Mutational analysis of a minibinder against an M15 family metallopeptidase

The target is an M15 family metallopeptidase, possibly a single domain of it, from an unclassified Cryobacterium. The site spans helices, a short stretch of strand and several loops, including the C-terminal tail.

Target sequence: MGASKAATKMLATYQAETGRRMQSQSAYRSYATQVSVYNASVRIRGVAATDKIIARPGTSEHQTGWAIDVSALPSNCSLSTCFANTHQGKWLSANAWRFGFLLRYPANKVAVTGYSFEPWHYRFVGPYLTTEMRRTGFTTLEEFFRLPAAPSY

Starting binder, 92 residues: SSRRYRNVRSLIVEAMVAAVQISGGGENPEEYVAILRFLFSEVLREAGLSSDYLDEFEKIIDEAVEGKDLREVLDKLRRLFQRMLEEVAESD

A model of the two together, with the target as the first chain:
């Protein structure tokens, strides 16, 4: 199941189970589009300022189509850490693994991932990998893949 | 810089996820490889790393596609990326 179909199923399952709604707020961004966005910002504010707010082309999970930014419907705590405390944020943290989605930048893992807590940012890695990570207790891909043992098949 | 190091670390994560998907017979493994090849070449160029690293990556991914043992494939990727990370750290 591809990332787009998995996201659709996750959002629909949330509504079916709870009666509440959530949406994917961001979509796939091609390499060409990222180049355009990055260069436009560089022309306005320079490289240093741009690097603080816009990923360089080739370095964003949104370019692979594997990551989504989730928001509540109606809007509540969009792209903010308070999203973690919404009904949607709590449901995702407990259930996204069922659909192959991982909370990519969890709290207290900045030294591991390089990113601050982003409770809205979910990365598709497939249900086999999310199940294995859940089974082993690792919450980051960086930690999971640095272990010597191969994933069980 | 720490940015170059972070970008290489991000690439290793993507490569590892792709290898698992290839071994599991996941959807569109060729598409994943094409995207990764593109990202890999961009990371190498930005970091000033040799294109030889891309050639090594290609050989390892070919092994995954051919059904080689996943543990062996992941170990090879880990060693490749460790060399890349060490080179980036040394060029600081």
């Amino acid at each position: 199941m591809g990332a787009s179909k998995a996201a659709t199923k996750m959002l629909a399952t949330y509504q079916a189970e709870t009666g509440r709604r959530m949406q994917s707020q961001s979509a796939y961004r091609s390499y060409a589009t990222q180049v355009s966005v990055y260069n436009a910002s560089v022309r306005i504010r320079g490289v240093a300022a741009t690097d603080k707010i816009i990923a360089r082309p080739g370095t964003s999970e949104h370019q692979t189509g594997w990551a989504i930014d989730v928001s509540a419907l109606p809007s509540n705590c969009s792209l903010s850490t308070c999203f973690a405390n919404t009904h949607q944020g709590k449901w995702l943290s407990a259930n996204a693994w069922r659909f192959g989605f991982l909370l990519r930048y969890p709290a207290n893992k900045v030294a591991v991932t390089g990113y601050s807590f982003e409770p809205w940012h979910y990365r598709f890695v497939g249900p086999y990998l999310t199940t294995e990570m859940r089974r082993t207790g690792f919450t980051t891909l960086e930690e999971f893949f640095r272990l010597p043992a191969a994933p069980s098949y | 810089s720490s940015r170059r190091y972070r970008n290489v670390r991000s690439l290793i994560v993507e490569a590892m996820v792709a290898a698992v998907q290839i071994s599991g017979g996941g959807e569109n493994p060729e598409e994943y490889v094409a995207i990764l090849r593109f990202l890999f070449s961009e990371v190498l160029r930005e970091a000033g790393l040799s294109s030889d690293y891309l050639d090594e990556f290609e050989k390892i991914i070919d092994e995954a596609v051919e059904g080689k043992d996943l543990r062996e494939v992941l170990d090879k990727l880990r060693r490749l990326f460790q060399r890349m990370l060490e080179e980036v750290a040394e060029s600081d």

All structures and outcomes are computed rather than measured, with each effect inferred by comparing predicted interfaces. Each variant is built on the incumbent, the best design so far, and judged against it. Residues belong to the binder unless marked as the target's.

Variant 1, V13I with Q21F in helix 1, is predicted to bind better and becomes the incumbent. Ile13 keeps the valine's contacts with target Leu141 and Glu142, and the larger side chain also reaches target Leu147. Phe21 trades a hydrogen bond to the backbone of target Val125 for contact with target Trp66, Phe124 and Gly126. Added nonpolar contact plausibly helps, although the pose also shifts.

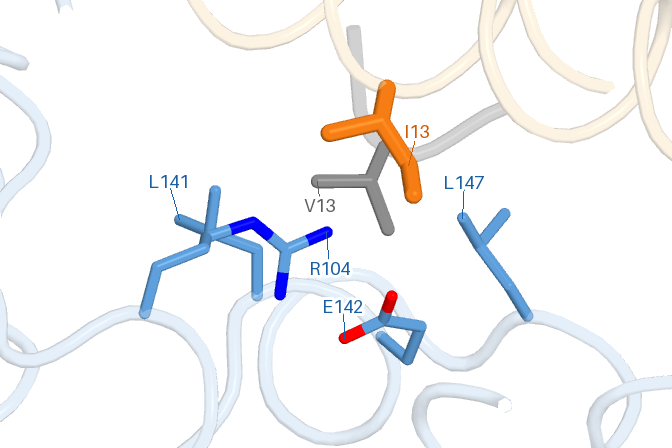
V13I beside target Leu141, Glu142 and Leu147, with the old side chain gray, the new one orange and target residues blue. Only one of the repeated predictions is pictured each time, with dashes for its possible hydrogen bonds; a bond that most other predictions lack is treated as absent in the text.

Variant 2 combines R3P, R9G, E14D and R78M, and computed binding goes down. Gly9 loses the arginine's hydrogen bonds to the target backbone at Val112 and Pro148. In helix 4, Met78 rests against target Leu147 instead of bonding to the backbone of target Phe145. These losses may matter most, since Asp14 preserves the salt bridge to target Arg123, but Pro3 also leaves target Arg56 and the pose moves.

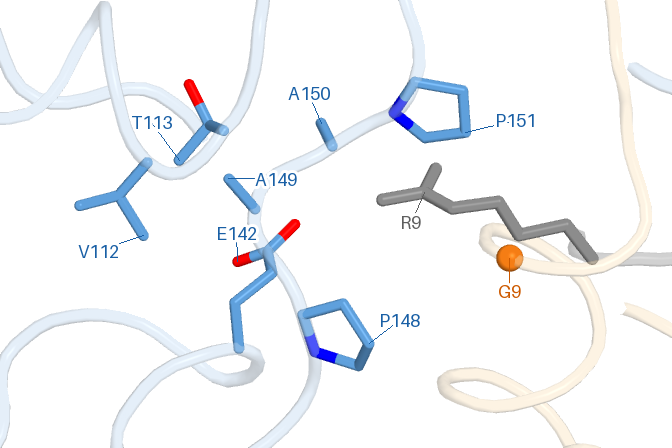
R9G near target Val112, Glu142 and Pro148.

Variant 3, S10Q with I35E, leaves predicted binding about the same and is not retained. Gln10 exchanges contact with target Thr59 for glancing approaches to target Glu61, Arg104 and Arg123. In helix 2, Glu35 only grazes target Thr64, where isoleucine sat closely.

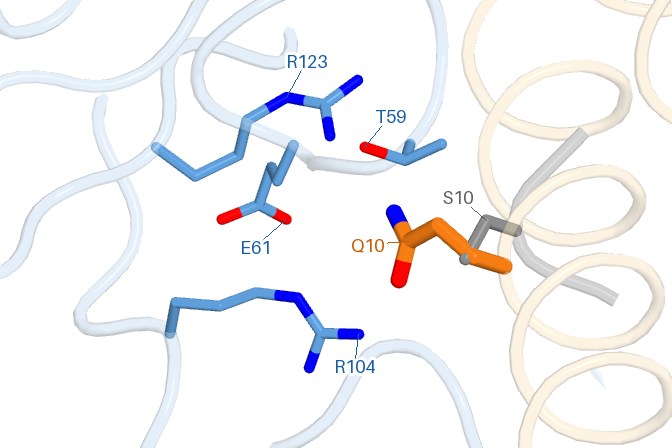
S10Q among target Thr59, Glu61, Arg104 and Arg123.

Variant 4 carries Y5R and F21L, and the model finds little difference, so the incumbent stays. In a shifted pose, Arg5 largely withdraws from target Pro151, while Leu21 keeps target Trp66 but loses target Phe124 and Gly126. Neither of the binder's replaced rings appears essential.

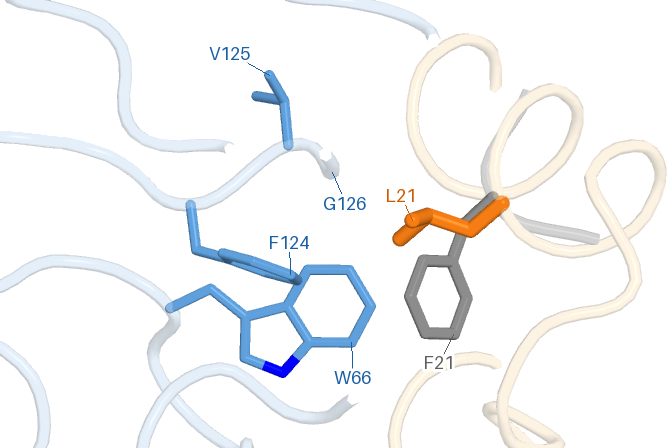
F21L near target Trp66 and Phe124, with the old binder laid onto the new pose.

Variant 5 introduces E14D, G24K, L39K and E86D for a predicted gain, and all four are carried forward. The shorter Asp14 keeps the salt bridge to target Arg123 and adds contact with target Trp66. Lys24 lies against target Tyr128, which glycine scarcely reached. Lys39 gives up the leucine's contact with target Gln63, and position 86 stays off the interface. Elsewhere, Arg9 gains a salt bridge to target Glu142. Positions 14 and 24 are plausible contributors, but neither is isolated.

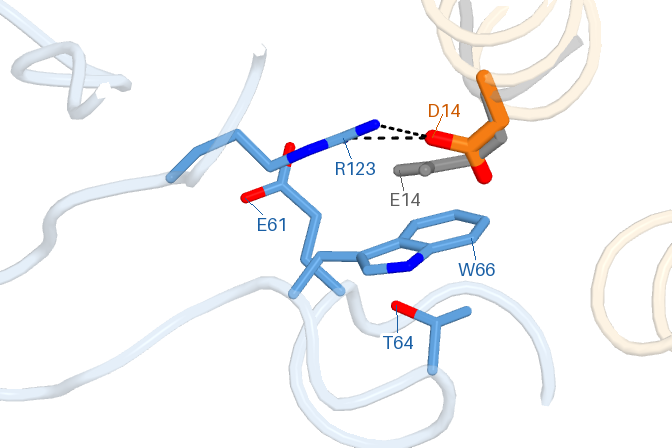
E14D beside target Glu61, Trp66 and Arg123.

Variant 6, with I13Q, V20A, F21Y and Y32L, is predicted to bind worse. Gln13 forms hydrogen bonds to target Arg104 and Glu142 but leaves target Leu141. Ala20 loses target Tyr128 and Phe145, and Leu32 lacks the hydroxyl to bond with target Arg123. New polar contacts, including one from Tyr21 to the backbone of target Gly2, apparently fail to compensate.

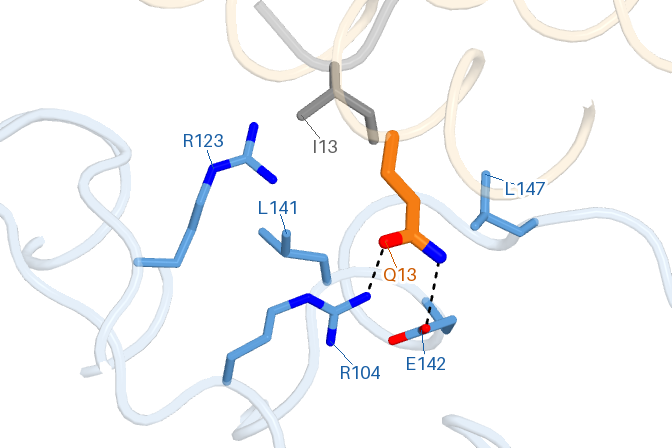
I13Q among target Arg104, Leu141, Glu142 and Leu147.

Variant 7 makes R9W, K24V, I35F and K39Q and is less likely to bind, by the model. Trp9 lies along the target's tail from Ala149 to Pro151 but forfeits the arginine's backbone hydrogen bonds and salt bridge, a possible cause. Phe35 also loses target Trp66, while Val24 still meets target Tyr128 and Gln39 has no lasting contact.

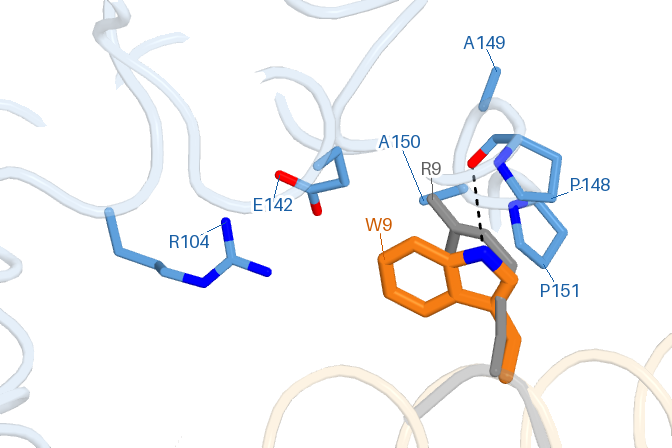
R9W near target Glu142, Ala150 and Pro151, with the old binder laid onto the new pose.

Variant 8, comprising D14R, Y32F, K39E and R78M, gives a large predicted loss. Arg14 puts a positive charge where aspartate paired with target Arg123, and Phe32 removes a hydrogen bond to the same residue. Met78 again drops the backbone bond to target Phe145, while position 39 remains marginal. The charge reversal at position 14 probably compounds the other losses.

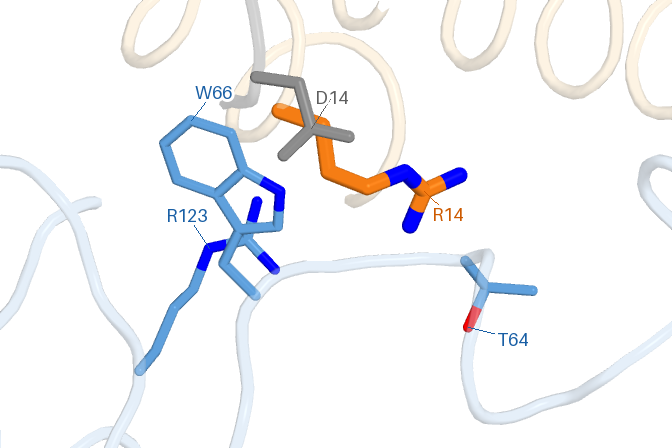
D14R beside target Thr64, Trp66 and Arg123.

Variant 9 pairs F21A with Y32R, and computed binding is essentially unchanged, so neither is kept. Ala21 leaves target Phe124, while Arg32 moves onto it from target Trp66 and Arg123. The arginine may partly substitute for the missing phenyl ring.

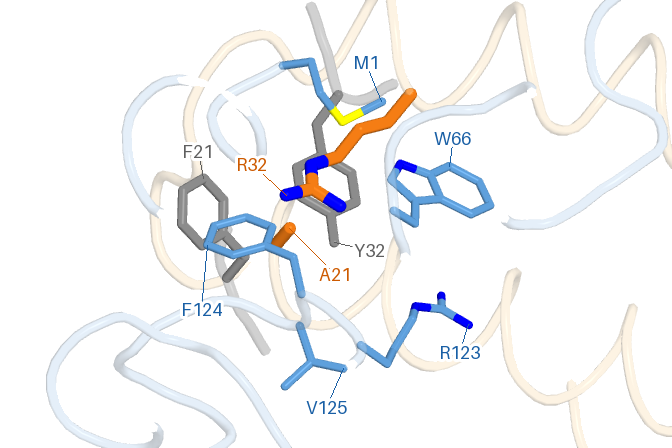
Y32R and F21A near target Trp66, Arg123 and Phe124.

Variant 10 contains Y5F, N7R, I13A and Q82H and is predicted to bind worse. Ala13 loses target Leu141 and Glu142 and hardly reaches target Leu147. Phe5 retains target Pro151, and positions 7 and 82 had little contact to lose, so unfilled space at position 13 is the likeliest explanation.

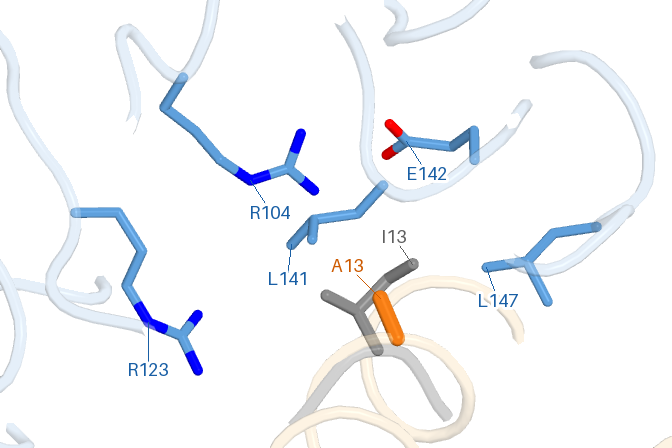
I13A beside target Leu141, Glu142 and Leu147.

Variant 11, K24W with I35P, lowers computed binding. Trp24 keeps target Tyr128 and adds target Glu132, whereas Pro35 keeps target Thr64 but loses target Trp66. Proline lacks a backbone amide hydrogen and may distort helix 2, though an effect of the bulky tryptophan cannot be excluded.

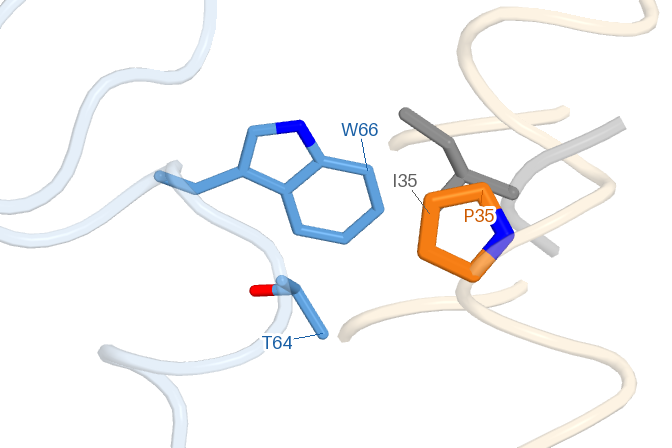
I35P next to target Thr64 and Trp66.

Variant 12, Y5L with E46T, is predicted to be neutral, and the incumbent stands. Leu5 replaces tyrosine against target Pro151, and position 46 has no persistent contact in either form. The Arg9 salt bridge and the Tyr32 hydrogen bond both disappear, suggesting that neither is indispensable.

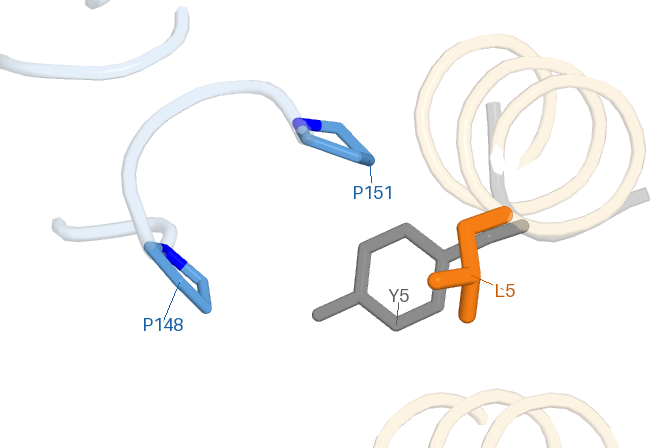
Y5L next to target Pro148 and Pro151.

Variant 13 brings together R9Q, I12F, D14S and V20M, with a predicted loss. Gln9 still bonds to the backbone of target Pro148 but releases target Val112 and Glu142. Ser14 offers target Arg123 a neutral hydrogen bond in place of a salt bridge. Phe12 and Met20 preserve the earlier nonpolar contacts, which points tentatively to positions 9 and 14.

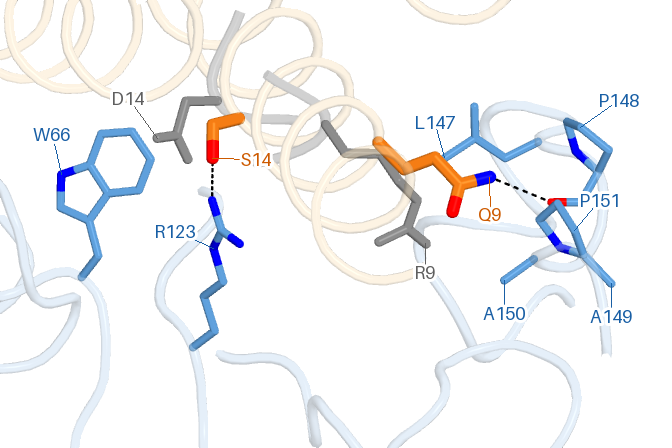
R9Q and D14S with target Trp66, Arg123 and Pro148.

Variant 14, I13K with D75Q, is less likely to bind, by the model. Lys13 gains a salt bridge to target Glu142 but loses target Leu141 and sits near the positive charge of target Arg104. In helix 4, Gln75 gives up a salt bridge to target Arg146. Either mutation could be responsible.

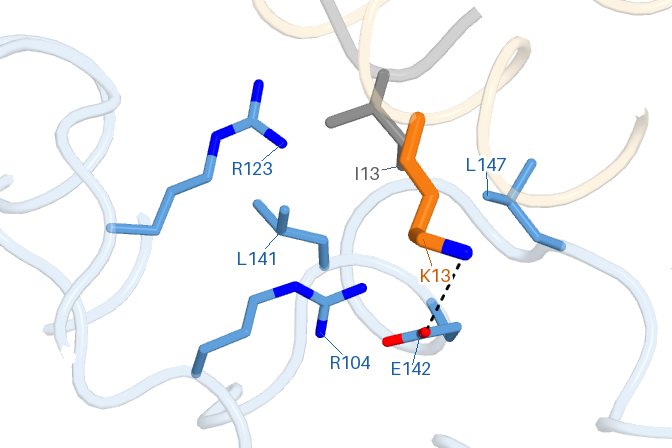
I13K among target Arg104, Leu141 and Glu142.

Variant 15 carries I13W, V17E, V20M and K24Y, and computed binding falls sharply. The binder cannot be placed reliably, so there are no new contacts to interpret. Val17 had nestled among target Val125, Leu129 and Leu141, where a charge would be costly to bury, and tryptophan may be too large for position 13.

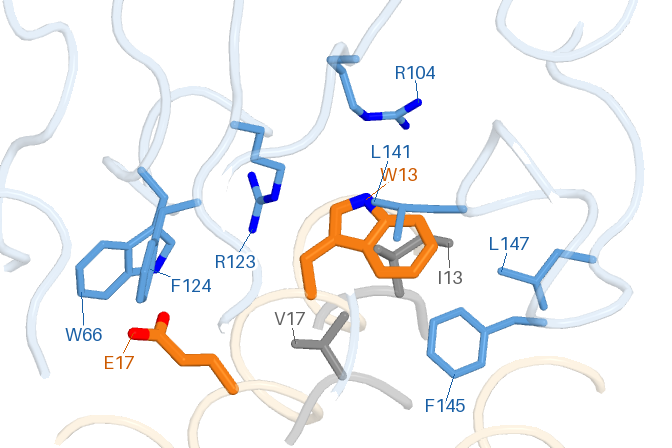
I13W and V17E with target Leu141, Phe145 and Leu147.

Variant 16, with D14N, F21V, R78I and Q82R, is predicted to bind worse. Asn14 reduces the salt bridge with target Arg123 to a hydrogen bond, and Ile78 loses the backbone bond to target Phe145. Val21 leaves target Phe124, and Arg82 stays peripheral. Since smaller residues were tolerated at position 21, positions 14 and 78 are the likelier causes.

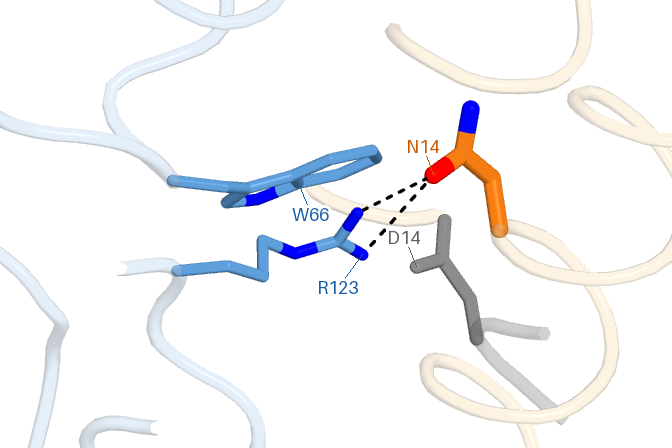
D14N beside target Trp66 and Arg123.

The best design overall is variant 5, which differs from the start by V13I, E14D, Q21F, G24K, L39K and E86D. It is predicted to bind far better than the starting binder, and its interface is modelled with confidence.

Final sequence: SSRRYRNVRSLIIDAMVAAVFISKGGENPEEYVAILRFKFSEVLREAGLSSDYLDEFEKIIDEAVEGKDLREVLDKLRRLFQRMLDEVAESD

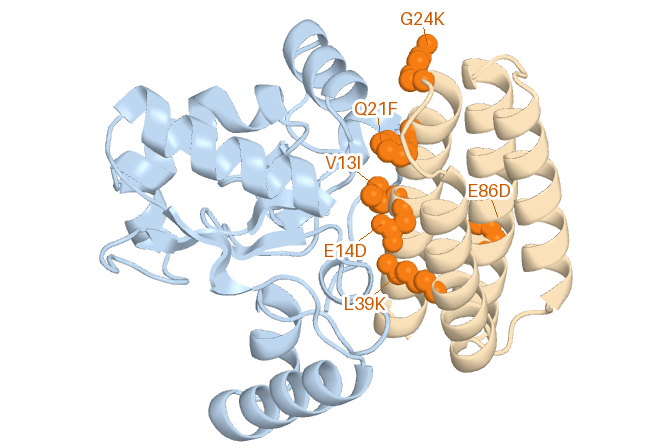
The final complex, with the target pale blue, the binder pale orange and side chains that differ from the start as orange spheres.

For this target, the predictions favor a nonpolar face on helix 1 flanked by charged residues, although every mutation was tested alongside others. Position 13 suits a medium aliphatic side chain such as isoleucine against target Leu141 and Leu147, while Met16, Val17 and Val20 cover the patch around target Val125, Tyr128 and Phe145. Position 14 favors an acid facing target Arg123, and positions 9 and 78 favor arginines that hydrogen-bond to the target backbone. Lys24 against target Tyr128 and Asp75 opposite target Arg146 may add support, while positions 5 and 21 are more permissive. The predictions argue against tiny, polar or very bulky residues at position 13, charge at 17, a neutral or basic residue at 14, loss of either arginine, and proline at 35.